User: The target is a DUF4240 domain-containing protein from Caulobacteraceae: MSDAVFWAIVDRSAARADDPDAQLEALRTELEALDAESVAGFIRAFEGQMDRAYSWELWGAGYVAYGGMSDDGFVYFRRWLISRGRADFERLLASPDDLPLLVPTDAEGLEFEEFAYVAVDLWSEKTGDQDPPFGLAADGLGTEPRGRPFQEDPAALAQRYPKTWARFGERPLG

The starting nanobody is: QVQLQESGGGLVQAGGSLRLSCAASGNFSRFTPMGWYRQAPGKEREFVAAIFGQYVIEYADSVKGRFTISRDNAKNTVYLQMNSLKPEDTAVYYCASGRDKYWGQGTQVTVSS

Here is the predicted structure of the unmutated complex.
Amino acid sequence: MSDAVFWAIVDRSAARADDPDAQLEALRTELEALDAESVAGFIRAFEGQMDRAYSWELWGAGYVAYGGMSDDGFVYFRRWLISRGRADFERLLASPDDLPLLVPTDAEGLEFEEFAYVAVDLWSEKTGDQDPPFGLAADGLGTEPRGRPFQEDPAALAQRYPKTWARFGERPLG
Amino acid sequence: QVQLQESGGGLVQAGGSLRLSCAASGNFSRFTPMGWYRQAPGKEREFVAAIFGQYVIEYADSVKGRFTISRDNAKNTVYLQMNSLKPEDTAVYYCASGRDKYWGQGTQVTVSS
């Protein structure tokens, strides 16, 4: 599946981004119309975008916004970012400190674990196979994030992520 | 708001079987993660099994091959089929929704030797 086709599907689901359950159903509706091979192609493309977002710089922005972020939290954060659509995803990869500009004022969290599971669940339904054709994430299985690790102390975080710190540093979501 | 009610616990001999049920009500999605945790006396609550949708399933290593989680979205019910039970499986079993966001009251499972 091409990046353009992948993002067209995700972007249509993002019309429902104000209601996570509605977004999950919209994504499922898009994928239900595809054959199992095309659904597997979507899963591969999703994992490719997850890998592109696997960087220390992006993790640090999420870490500031959430007041800490575990390995699992960073997985769910990147799934959330993909769910926002192509424009927000590419913007944040290029400029991680833009995160506060992408977060709604009433946001309660930056994690969307379930967003990755829709395609895998549907693929298993279509094929009758409970094992996914691919791992949902290869990151954290002995692979280091790209870029330079962030320092966890508040002064260093505020210096590296000044916009994100201004909104969340003293009032994190997590 | 999700409300969870477990049932099906009881006393069983080692090597026996039980089936737990968890009825869910309230604002609830077929994609909401559902699962089972357990807590033995004097121990921390531990993960047992989770299901996302109907086919994406995780198990704790200690129960793989013996326990089966399943989900009936039409009935908003999650099941835990527990086979080849051991005394070590004795615990209060809790149904959970959203990983650890909502909890049921728990059901006692006692496995006698």

Where does it sit?

Advisor: On a mostly helical, acidic surface. With each chain numbered sequentially, the binder's CDR1 lies against target Leu24, Glu25 and Arg28, CDR2 against Tyr117 and Asp121, and CDR3 reaches Glu113. All structures and outcomes here are computed predictions, untested by experiment.

User: Consider R30H with I57T. Do they raise, lower or preserve binding?

Advisor: They sharply lower predicted binding. Binder Arg30 forms a salt bridge with target Glu25, which a mostly neutral histidine probably cannot replace, while Ile57 only grazes target Gln130. The variant has no reliable pose, so the cause is uncertain.

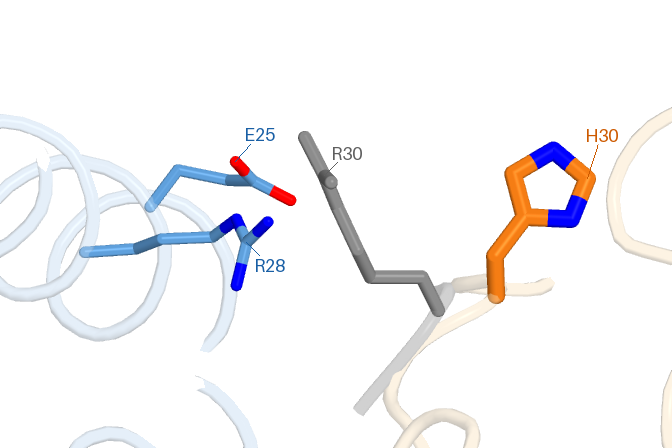
R30H overlaid on the earlier pose near Glu25 and Arg28, with the old side chain gray, the new orange and target residues blue. Only one of the repeated predictions is pictured each time, with dashes for its possible hydrogen bonds; the text goes by what most predictions agree on, which may be fewer bonds.

User: Rate F31Y with G98R: helps, hurts or neutral?

Advisor: The pair helps greatly in the prediction, and both carry forward. Binder Phe31 rests on target Leu24, Glu25, Arg28 and Val118. Tyrosine trades Glu25 for Glu114, Tyr117 and Asp121, and hydrogen-bonds to Arg28. In CDR3, Arg98 adds a salt bridge to target Glu114 where glycine had no lasting contact. Either mutation could drive the gain.

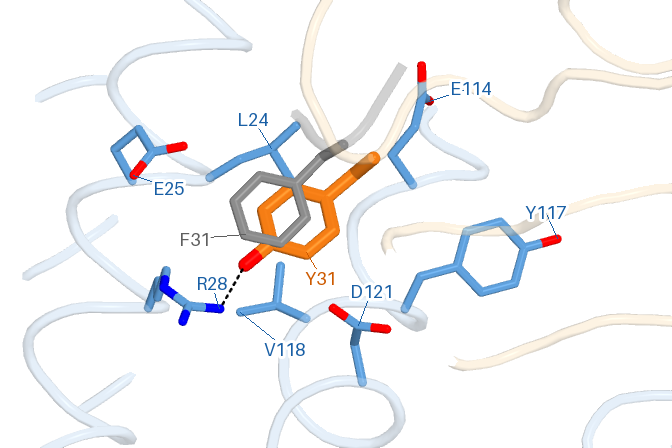
F31Y among target Leu24, Arg28, Tyr117 and Val118.

User: After Y31D and G53I, does binding go down?

Advisor: Yes, predicted binding falls steeply, and no dependable pose emerges. Aspartate replaces the binder's well-packed ring with a negative charge near target Glu114 and Asp121. Isoleucine may also crowd CDR2, where Gly53 just brushes Asp121.

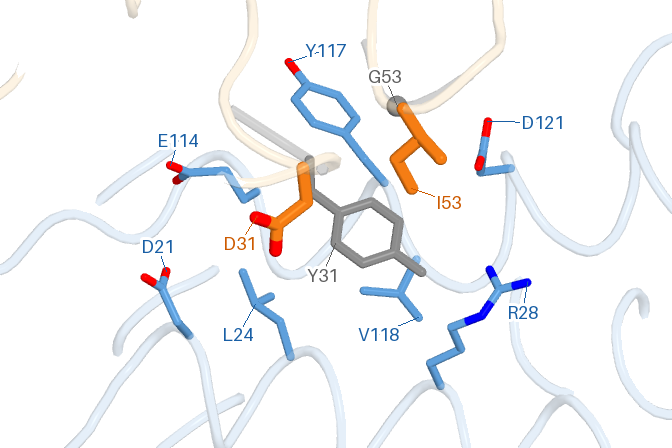
Y31D and G53I overlaid on the earlier pose near target Glu114 and Asp121.

User: Do I57T and E58K reduce affinity?

Advisor: No, predicted affinity increases, and both join the best design so far. Neither CDR2 position had a steady contact. Now Thr57 makes a backbone hydrogen bond with target Gln130, and Lys58 pairs with Asp131, a charge reversal that plausibly suits this acidic loop. Binder Thr32 also gains a hydrogen bond to target Glu114, and Tyr55 to Glu125 and Gln130.

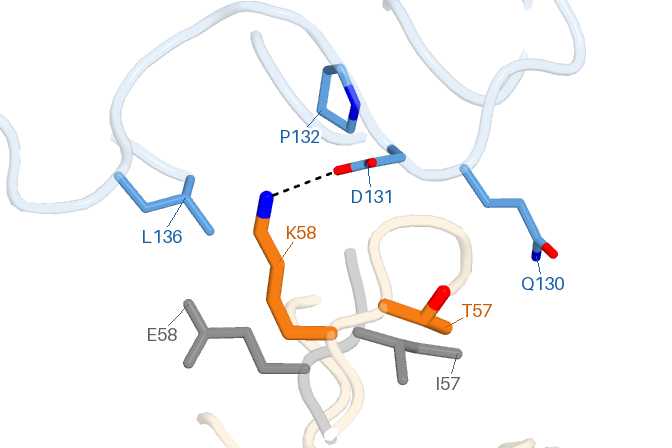
E58K and I57T beside target Gln130 and Asp131.

User: What do S29T and D100T do to binding?

Advisor: They lower it in the prediction. Binder Ser29 skims target Asp21, Leu24 and Glu114, whereas threonine skims Glu25. Position 100 has no steady contact either way. The pose shifts, costing binder Thr32 its bond to Glu114, but these light contacts do not explain why.

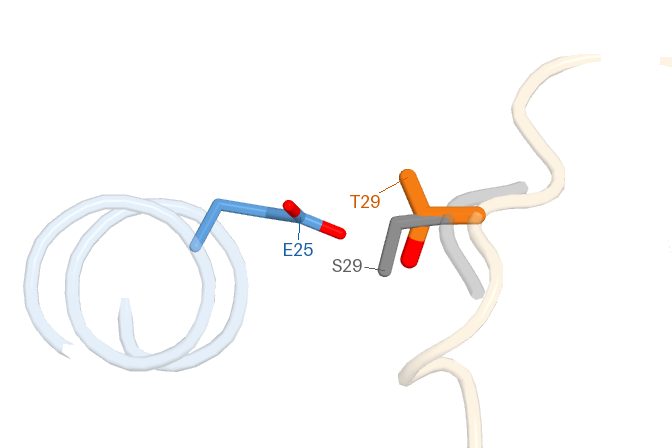
S29T near target Glu25, with the old binder overlaid on the new pose.

User: How do K58E and R98G rate?

Advisor: They are predicted to hurt badly. These reversions remove the binder's salt bridges to target Asp131 and Glu114, along with CDR2's hydrogen bonds to Glu125 and Gln130. Restoring a negative charge beside the acidic loop may be especially costly.

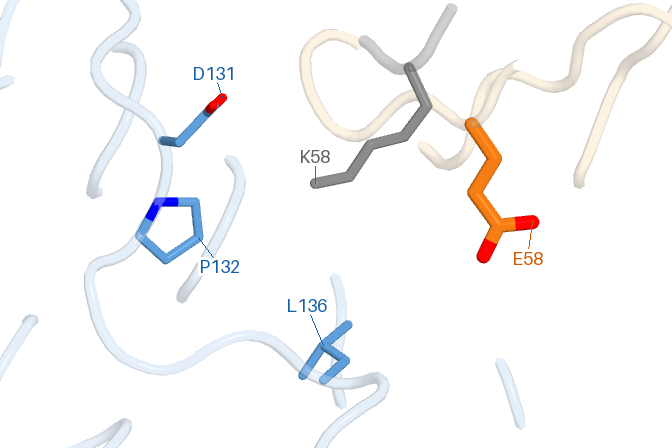
K58E near target Asp131, Pro132 and Leu136.

User: Does binding drop after Y31L and G53V?

Advisor: Yes, the predicted drop is large, with no trustworthy pose. Leucine is hydrophobic but may not match binder Tyr31's reach from target Leu24 to Asp121. Valine also adds bulk at Gly53, so the two effects cannot be separated.

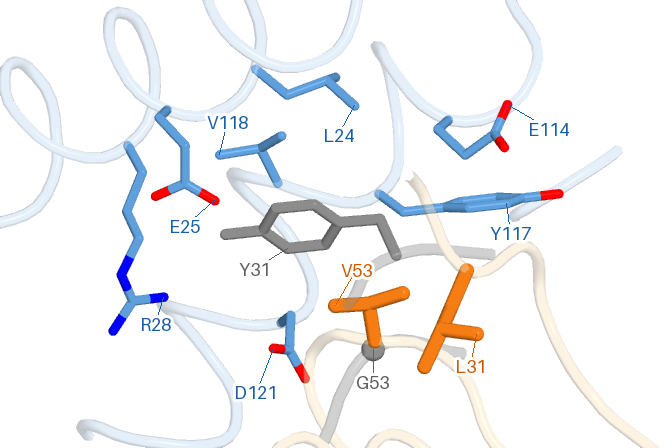
Y31L and G53V overlaid on the earlier pose near target Leu24, Tyr117 and Asp121.

User: Do R30S and Y31F weaken affinity?

Advisor: Yes, modelled affinity decreases. Binder Ser30 loses arginine's salt bridge to target Glu25. In a shifted pose, Phe31 rests only on Arg28, leaving tyrosine's patch around Tyr117 and Val118. Both the charge and the hydroxyl may help position CDR1.

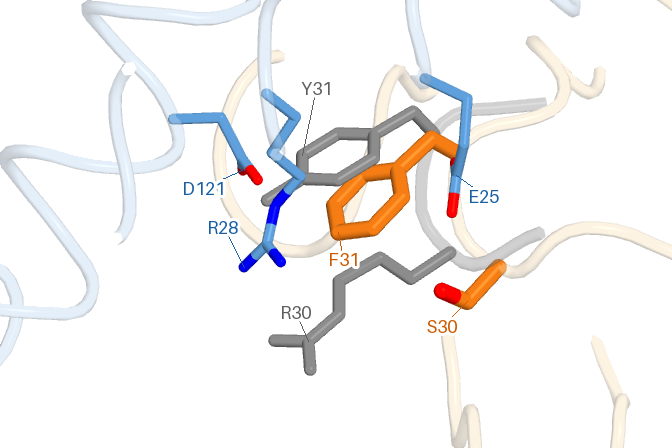
Y31F and R30S near target Glu25 and Arg28, with the old binder overlaid on the new pose.

User: Consider Y55F with R98F. Which way does binding move?

Advisor: Down, in the prediction. Binder Phe55 still lies against target Asp121, Ser124 and Glu125, but loses the hydrogen bonds to Glu125 and Gln130. Phe98 makes no lasting contact, and binder Arg99 abandons target Tyr76 and Glu113 to take over Glu114. The missing hydroxyl is one plausible cause.

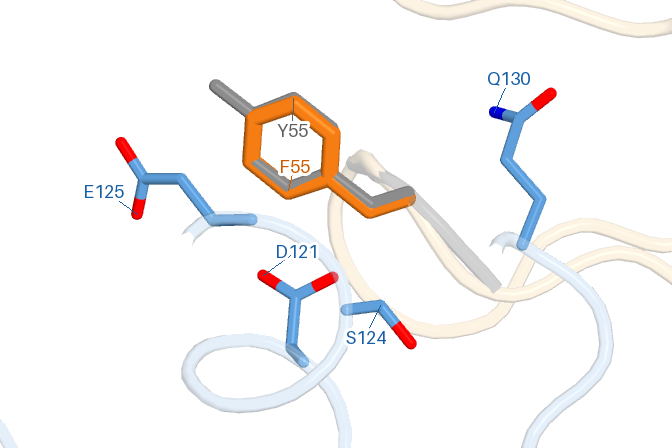
Y55F beside target Asp121, Ser124, Glu125 and Gln130.

User: Rate F52K with V56Y.

Advisor: The pair hurts predicted binding. Binder Lys52 keeps phenylalanine's contact with target Tyr117 but loses Leu136, while Tyr56 keeps valine's contact with Pro132 but loses Val120. This hydrophobic stretch seems to suit the original nonpolar side chains better.

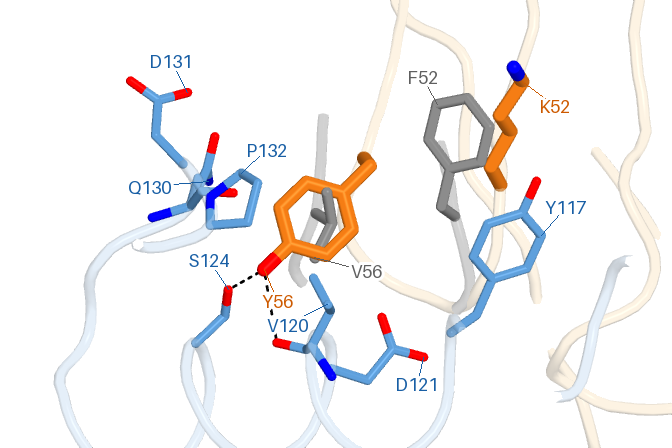
V56Y and F52K near target Tyr117, Val120 and Pro132.

User: After G53Y and R99I, does binding fall?

Advisor: Yes, predicted binding falls sharply, and the pose is unresolved. Isoleucine cannot reproduce binder Arg99's hydrogen bond to target Tyr76 or its salt bridge to Glu113. Tyrosine may also be too large for Gly53's place beside target Asp121.

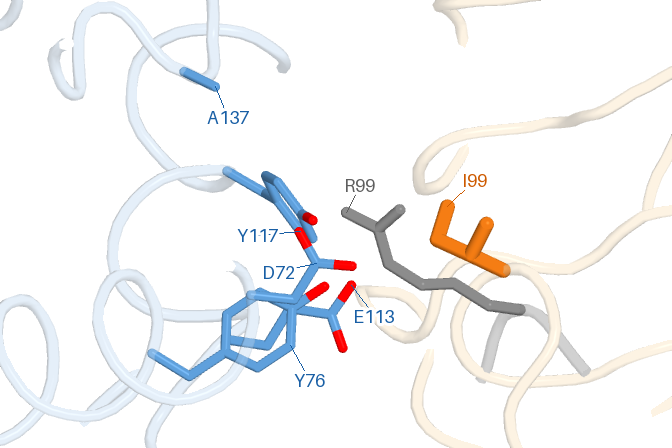
R99I near target Tyr76 and Glu113.

User: Do R98N and R99G reduce affinity?

Advisor: No, predicted affinity holds about steady, and the best design so far stays unchanged. Binder Asn98 only grazes target Glu114, and Gly99 gives up Tyr76 and Glu113. Both salt bridges thus appear dispensable here, which suggests the earlier losses owe more to the accompanying mutations at 53, 55 and 58, or to hydrophobic replacements in CDR3.

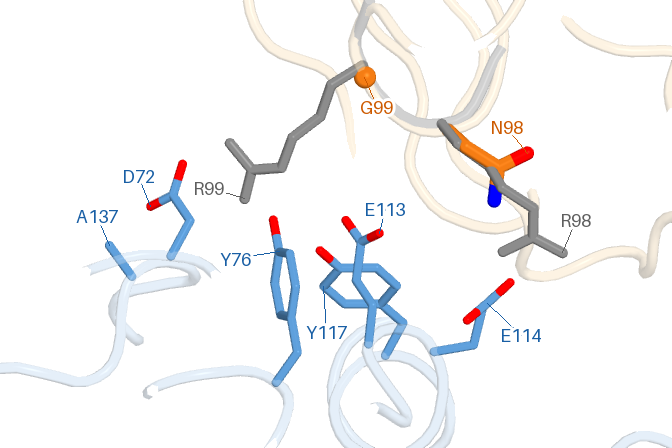
R99G and R98N near target Tyr76, Glu113 and Glu114.

User: Do Y31Q and T57S raise, lower or preserve binding?

Advisor: They lower predicted binding greatly. The pose shifts, and binder Gln31 lies on target Leu24, Glu25 and Arg28, losing tyrosine's contacts from Glu114 to Asp121. Ser57 loses the backbone bond to target Gln130. Polarity alone apparently cannot replace the ring, though either mutation may contribute.

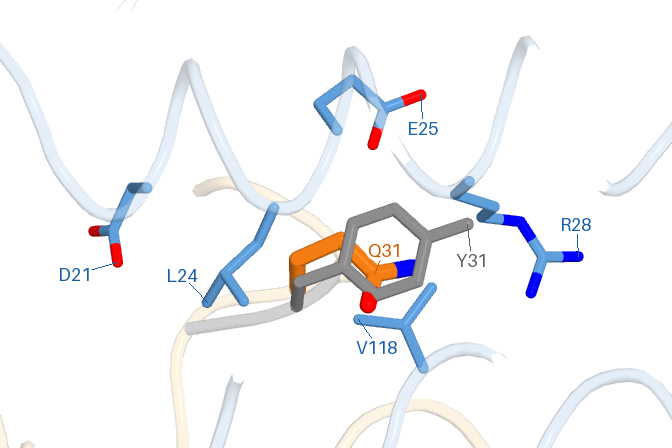
Y31Q near target Leu24, Glu25 and Arg28, with the old binder overlaid on the new pose.

User: Do P33W and Q54K help or hurt?

Advisor: They hurt predicted binding severely. Binder Pro33 sits against target Glu113 and Tyr117. Tryptophan touches Tyr117 and hydrogen-bonds to Glu114, but in a different pose, perhaps forced by its bulk. Lys54 keeps glutamine's backbone bond to target Asp121.

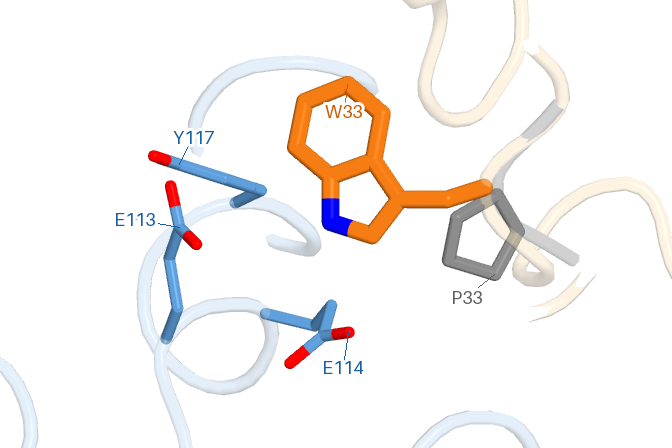
P33W near target Glu113, Glu114 and Tyr117, with the old binder overlaid on the new pose.

User: After P33M and D100T, does binding go down?

Advisor: No, predicted binding goes up, and both are kept. Binder Met33 retains proline's contacts with target Glu113 and Tyr117 and adds Glu114, perhaps because it is flexible enough to fit. The pose shifts, moving binder Tyr31 toward target Glu25 and Arg28. Thr100 makes no steady contact, so methionine is the likelier contributor, though it is never tested alone.

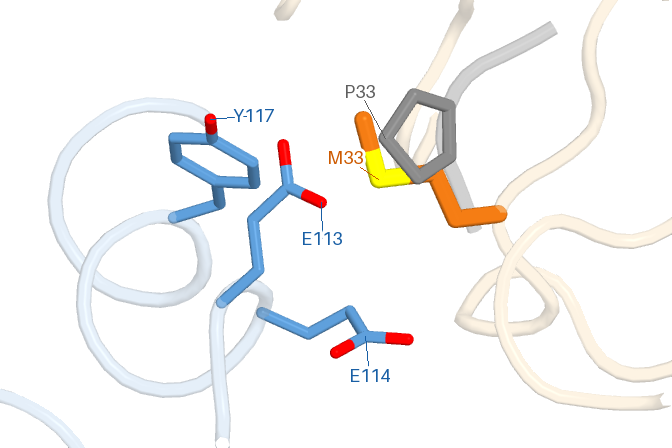
P33M beside target Glu113, Glu114 and Tyr117.

User: Which design is best overall?

Advisor: That last candidate, predicted to bind far better than the start, with a confidently modelled interface. It carries F31Y, P33M, I57T, E58K, G98R and D100T: QVQLQESGGGLVQAGGSLRLSCAASGNFSRYTMMGWYRQAPGKEREFVAAIFGQYVTKYADSVKGRFTISRDNAKNTVYLQMNSLKPEDTAVYYCASRRTKYWGQGTQVTVSS

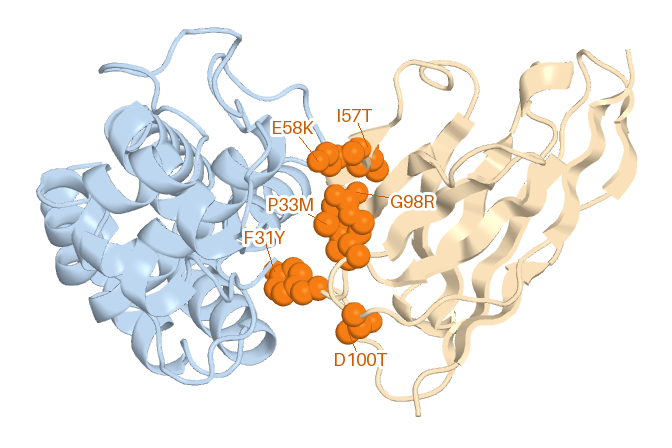
The final complex, with the target pale blue, the binder pale orange and mutated side chains as orange spheres.

User: What does this target want from a binder?

Advisor: The predictions favor a packed, largely aromatic core. Binder Tyr31 covers target Leu24 and Val118 and hydrogen-bonds to Arg28, while flexible Met33, aromatic Phe52 and compact Val56 surround target Tyr117. Binder Gln54 and Tyr55 hold target Asp121 through backbone hydrogen bonds.

They also favor positive charge around that core. In the final pose, binder Arg30 pairs with target Glu25, Lys58 and Arg98 with Glu113, and Arg99 with Asp21 and Glu114. These partners change with the pose, and the CDR3 arginines look replaceable.

Candidates fare worse when they replace binder Tyr31 or Arg30, enlarge Gly53, restore glutamate at 58, or put lysine at 52 or tryptophan at 33. Since all these mutations come in pairs, each warning is an inference.